Biochemist: What surface does this minibinder cover?

Structural biologist: An edge strand and a neighbouring helix of a CRISPR system ring nuclease SSO1393-like domain-containing protein from the Parcubacteria group, possibly just one domain of it. Every structure and binding effect here is computed, not measured.

Biochemist: The target sequence is MEIASRKADLYKVGFGAPAQNDQIVRDAELALAAIFDQIEDDLGPVTRGIDDLALVNGPASLPVAVVIANSLLQRYGVVAVFDPKMSGYVVSASSSPAMPVGMVIPA

The 76-residue starting binder is SPDEEGLLPWQREYLERARRLEAELAKYGVNAASLRGLVIVPADEEPAEGEERRQADPERTLRIYERAIARLEAAQ

Round 1 makes A43R/R54M/R63Y in the binder. What is your best estimate of the effect on binding?

Structural biologist: The start, our first reference, has no reliable pose and so no contacts to compare. By this estimate, binding stays about the same. R43 grazes target A4, R6 and A8, M54 finds no steady partner, and Y63 meets target Q38 and hydrogen-bonds to D41, apparently to little benefit.

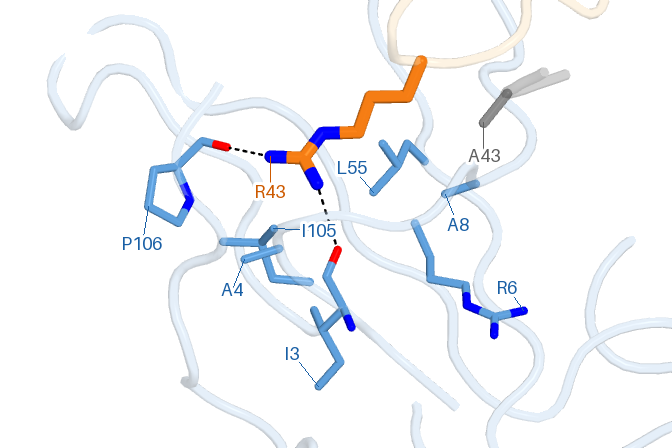
A43R near target A4, R6 and A8, superimposed, with the old side chain gray, the new orange and target residues blue, as in all close-ups. Throughout, dashed lines are the polar contacts of just the one model drawn; the discussion ignores those that don't recur across predictions.

Biochemist: Round 2 makes I40V/A43P, in the binder's strand and the following loop, again without known contacts. What does that do to the complex?

Structural biologist: It strengthens it greatly in the prediction, and becomes the reference. V40 packs on target Y11 and I35, and P43 on D9. The smaller valine may fit better between the target's strand and helix, though neither mutation is isolated.

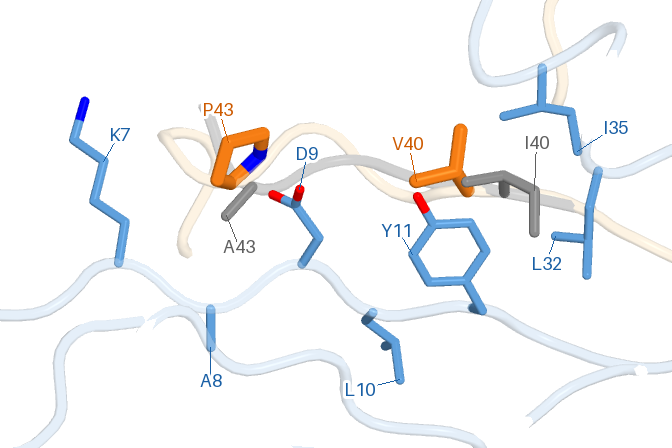
I40V/A43P with target D9, Y11 and I35.

Biochemist: Round 3 makes A68R/R71Q in binder helix 3. A68 rests on target L30, while R71 touches A33 and salt-bridges to D37. Would this hurt?

Structural biologist: Yes, it's predicted to hurt. R68 still meets target L30, but Q71 only brushes it and loses the salt bridge. The pose shifts, trading backbone hydrogen bonds, and binder V30 leaves target L30. Perhaps arginine crowds that hydrophobic patch.

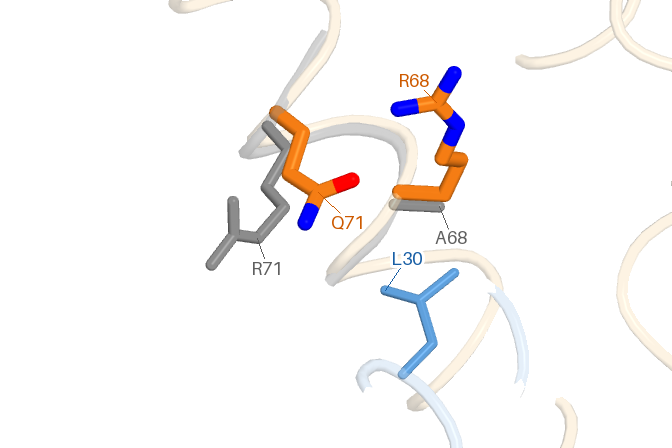
A68R/R71Q, superimposed, beside target L30.

Biochemist: Round 4 makes N31M/I64Q. Binder N31 has a backbone hydrogen bond to target D27, and I64 packs on target A34, I35 and Q38. True or false: binding changes very little.

Structural biologist: False; predicted binding deteriorates sharply, leaving no dependable pose. A polar amide probably suits that largely hydrophobic site poorly, although N31M may contribute.

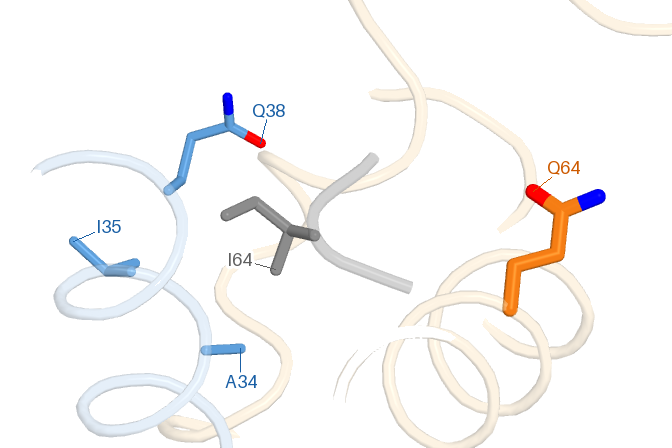
I64Q, superimposed, with target A34, I35 and Q38.

Biochemist: Round 5 makes L35E/V40W/R63Q. Binder L35 sits on target A31, V40 on target Y11 and I35, and R63 skims Q38. Would you expect this to help engagement?

Structural biologist: No, it should hinder it badly; the model cannot place the binder with confidence. Burying a carboxylate against alanine or forcing tryptophan into valine's space could each be responsible.

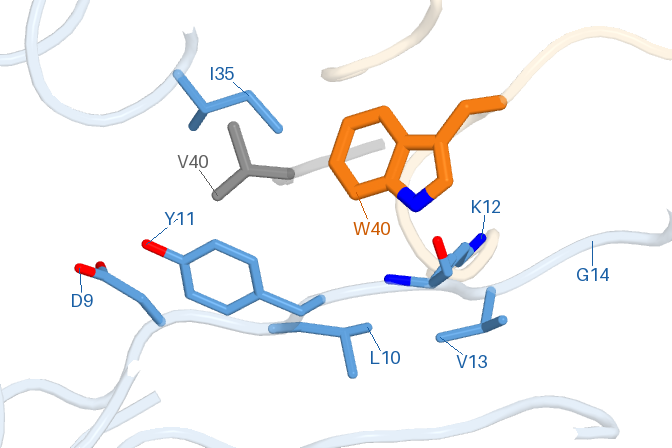
V40W, superimposed, near target Y11, V13 and I35.

Biochemist: Round 6 makes L38F/R53L. Binder L38 packs on target V13, L32 and I35, and R53 lies near the like-charged target K12. Say what happens to the interaction.

Structural biologist: It loosens in the model. F38 reaches target V13, A28, A31, L32 and I68, and L53 hardly meets K12. Binder S34 gains a hydrogen bond to target D27 while N31 loses its own. The ring may be too bulky, outweighing any relief of charge repulsion.

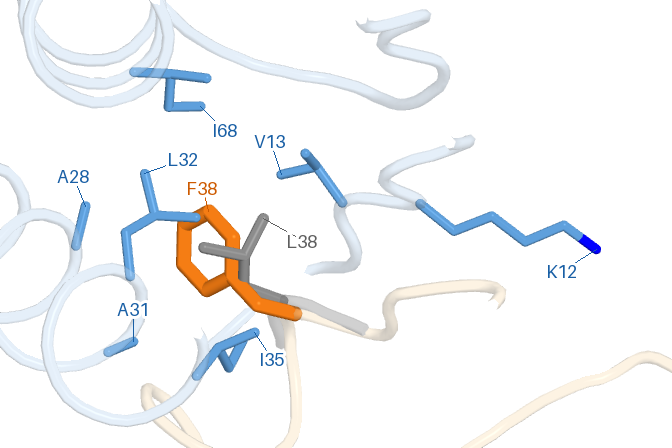
L38F among target V13, A28, A31, L32 and I68.

Biochemist: Round 7 makes S34R/A68E/R71L. Binder S34 touches target D27, A68 touches L30, and R71 pairs with D37 beside A33. Does this strengthen, weaken or preserve binding?

Structural biologist: It weakens it severely, by this estimate, and no trustworthy pose remains. Two small residues become large and charged, and a salt bridge goes. Crowding seems plausible, but the blame can't be divided.

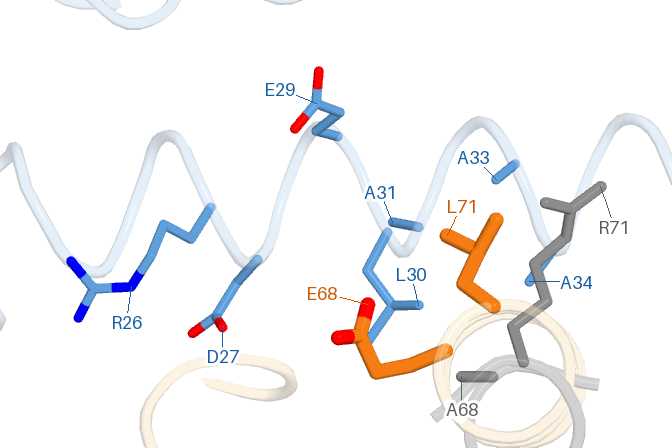
A68E/R71L, superimposed, near target D27, L30 and A33.

Biochemist: Round 8 makes G29Y/A33H/R67N. Binder G29 has a backbone hydrogen bond to target Q23, and binder A33 touches G16 and A17. R67 lies along target A34, D37 and D41, salt-bridging the last. What happens to the strength of the complex?

Structural biologist: It is predicted to fall steeply, with no settled pose. Asparagine lacks arginine's reach and charge for that acidic stretch, and tyrosine may overfill the loop.

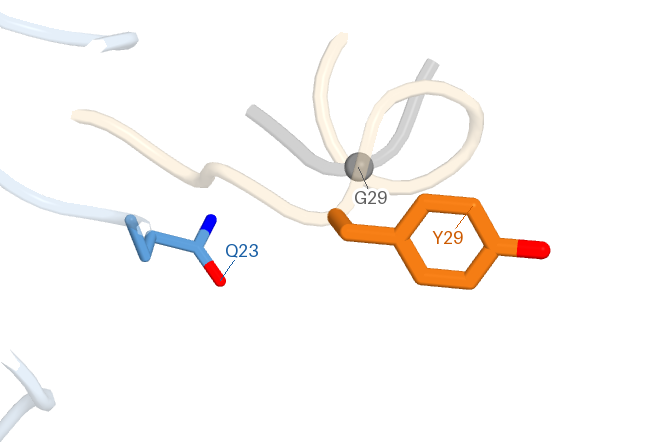
G29Y, superimposed, beside target Q23.

Biochemist: Round 9 makes V41K/P43A. Binder V41 pairs its backbone with target L10 and packs on L10 and K12, while P43 touches D9. Would this hurt binding?

Structural biologist: No, it should actually help, and it becomes the reference. K41 keeps its hold on target L10, and A43 adds a backbone hydrogen bond with A8. Alanine has the amide hydrogen that proline lacks, which may extend the strand pairing. Since alanine is the original residue, this also hints that I40V drove the earlier gain.

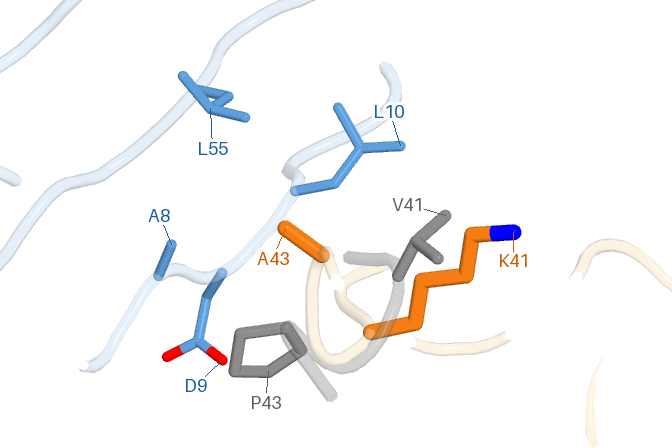
V41K/P43A, superimposed, along target A8, D9 and L10.

Biochemist: Round 10 makes R54E/P58A in binder helix 3, where neither residue steadily touches the target. True or false: binding changes very little.

Structural biologist: False; computed binding improves, and both mutations are carried forward. Neither new residue makes steady contact, though binder R63 now packs on target Q38. The contacts don't really explain the gain; removing proline might steady the helix.

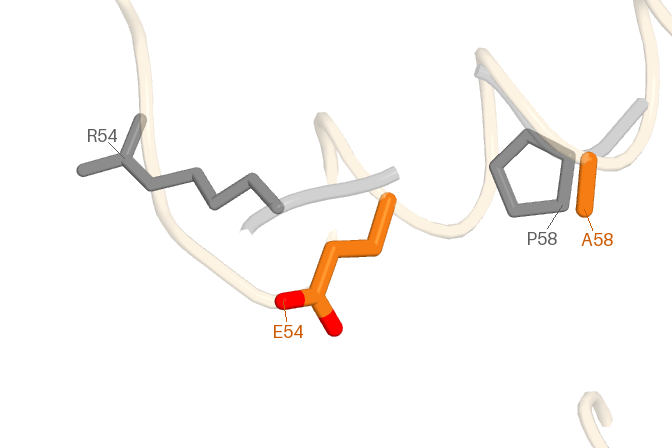
R54E/P58A, superimposed, with no target residue close enough to draw.

Biochemist: Round 11 makes L35Y/A43Q. Binder L35 rests on target A31, and A43 packs and pairs with A8. Would you expect better engagement?

Structural biologist: No, it should be much poorer. Y35 spreads over target D27, A28 and A31, and Q43 swaps the A8 pairing for a backbone hydrogen bond to D9. Binder I64 loses target A34 and Q38, so tyrosine may be wedging the helices apart.

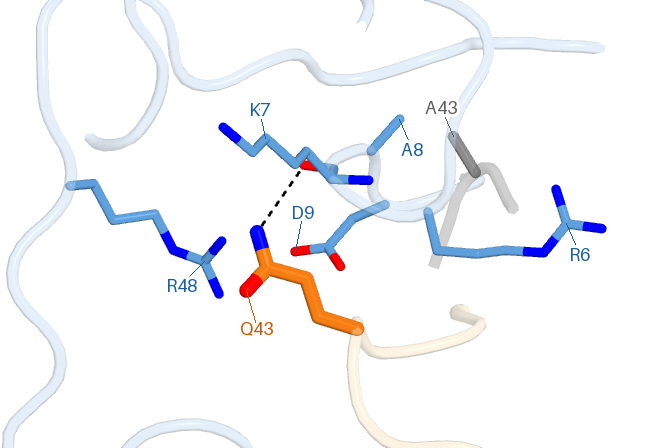
A43Q, superimposed, near target K7, A8 and D9.

Biochemist: Round 12 makes G29N/L35I/R71M. Binder G29 bonds to target Q23 through backbone, L35 touches A31, and R71 touches A33 and salt-bridges D37. Say what this does to the interaction.

Structural biologist: It tightens it in the prediction, giving a new reference. Binder N29 and I35 keep their predecessors' contacts, while M71 lies across target L30, A33, A34 and D37. Binder R67 takes over the D37 salt bridge, so methionine plausibly adds hydrophobic packing at little cost, though it isn't tested alone.

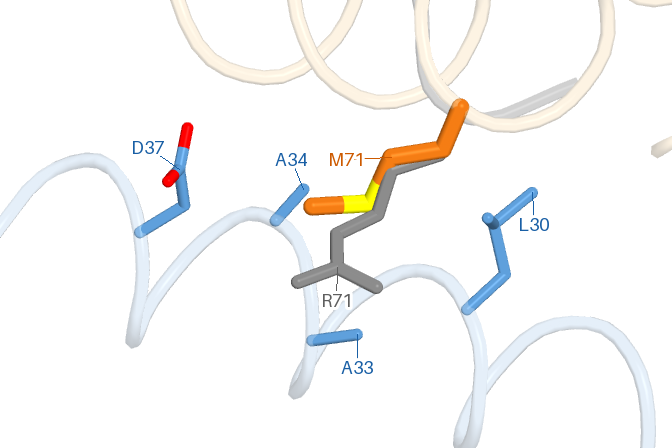
R71M with target L30, A33, A34 and D37.

Biochemist: Round 13 makes L38R/A43L/I64V. Binder L38 now packs on target F15, A28 and L32, A43 contacts K7, A8 and D9, and I64 sits on target A34, I35 and Q38. What is your best estimate?

Structural biologist: Much weaker binding, by this estimate. R38 moves toward target G16 and I24, with a backbone bond to G14. L43 loses steady contact, V64 barely reaches the target helix, and binder V39 unpairs from target K12. A charge expelled from the hydrophobic pocket could be disturbing the strand.

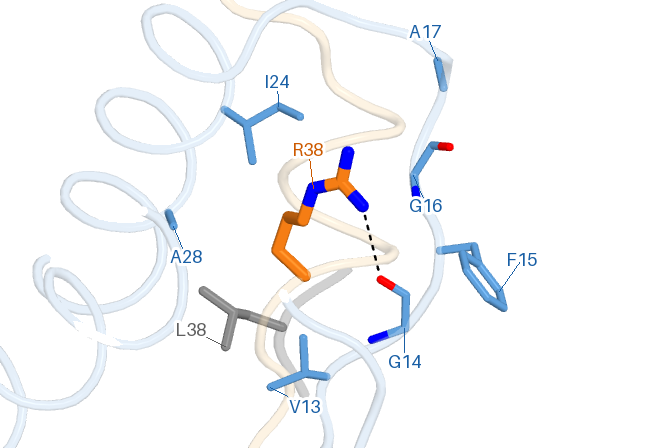
L38R near target G14, F15, G16 and I24.

Biochemist: Round 14 makes A33H/K41S. Binder A33 grazes target A17, and K41 pairs with L10 while packing on L10 and K12. What does that do to the complex?

Structural biologist: Nothing notable is predicted, so the reference stands. H33 leans on target A17, and S41 loses the packing but keeps the backbone bond, which may be what matters there. Histidine's acceptance also suggests that round 8 owed more to its other mutations.

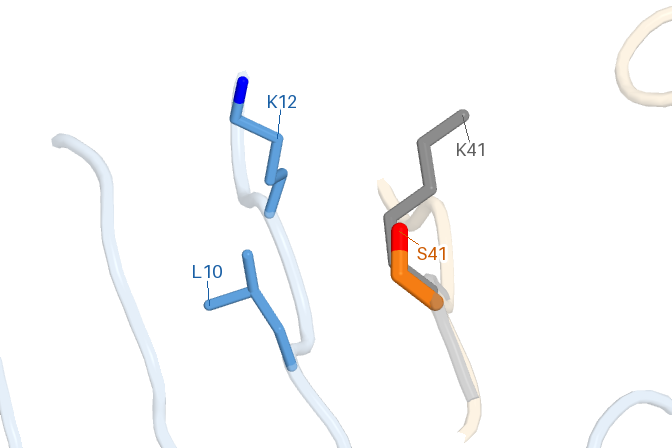
K41S beside target L10 and K12.

Biochemist: Round 15 makes A43P/D57V/M71R. Binder A43 contacts target K7, A8 and D9, D57 has no steady partner, and M71 spans L30 to D37. Would this hurt?

Structural biologist: Yes, it's predicted to hurt. P43 only brushes target M1, and V57 makes no lasting contact. R71 regains the D37 salt bridge but gives up target A34. Losing the backbone bond at binder 43 and methionine's packing would fit rounds 9 and 12.

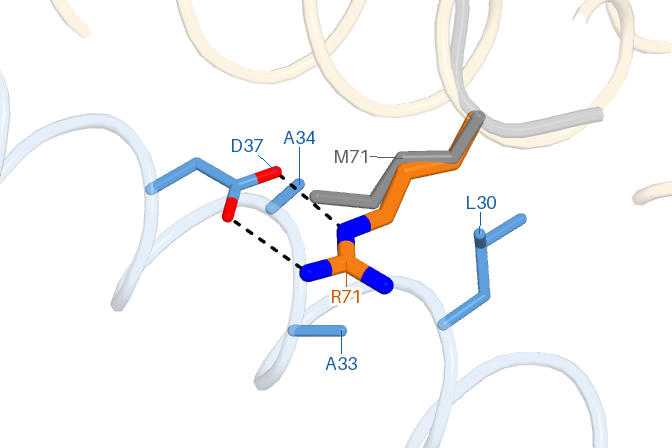
M71R with target L30, A33, A34 and D37.

Biochemist: Round 16 makes L38A/L72F. Binder L38 packs on target F15, A28 and L32, and L72 on L30. True or false: binding changes very little.

Structural biologist: False; modelled binding deteriorates drastically, with no convincing pose. Alanine probably leaves a cavity in the pocket, and phenylalanine may also crowd target L30.

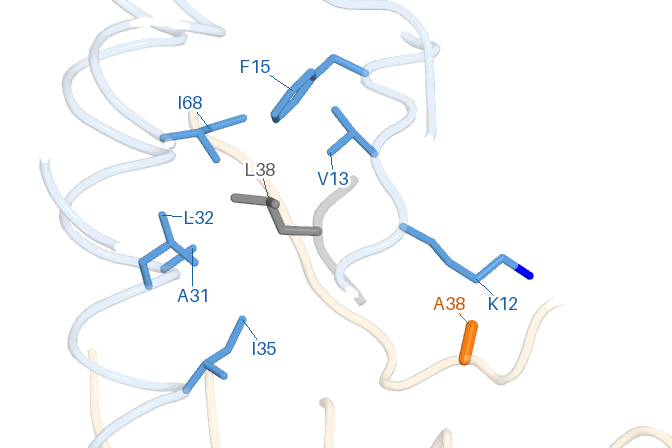
L38A, superimposed, near target V13, F15 and L32.

Biochemist: Which design is best overall?

Structural biologist: The round 12 design, carrying G29N/L35I/I40V/V41K/R54E/P58A/R71M. Its predicted interface is confident and far better than the start's.

Its sequence is SPDEEGLLPWQREYLERARRLEAELAKYNVNAASIRGLVVKPADEEPAEGEEREQADAERTLRIYERAIAMLEAAQ

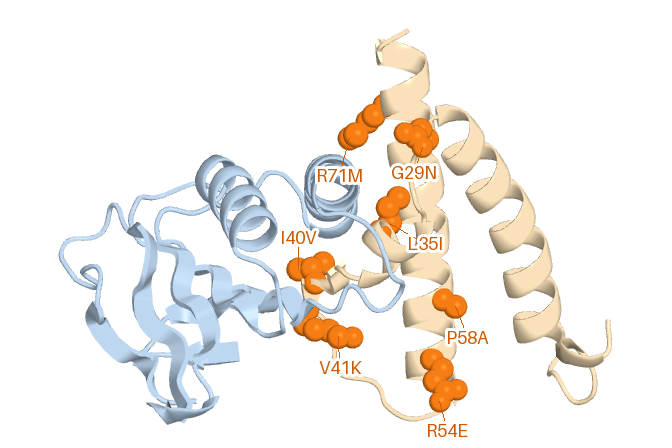
The final complex, with the target pale blue, the binder pale orange and side chains changed from the start as orange spheres.

Biochemist: So what does this target want from a binder?

Structural biologist: The predictions favor backbone pairing along its edge strand, with binder G37, V39, K41 and A43 bonding to target G14, K12, L10 and D9. Position 41 seems tolerant of different side chains, while 43 does best as alanine. Beside that strand they favor modest aliphatic residues: binder L38 against target F15, A28 and L32, V40 against target Y11 and I35, and binder I35 against A31.

Along the target helix, they favor binder I64 on A34 and I35, and binder V30, A68, M71 and L72 around L30. Charges belong at the rim, with binder R67 meeting target D37 and D41, R63 meeting D42, and binder D44 meeting target K7.

They disfavor aromatic or charged residues at binder 35 and 38, tryptophan at 40, charges at 68, and shrinking L38 or I64. Those mutations all come in combinations, so each individual preference remains an inference.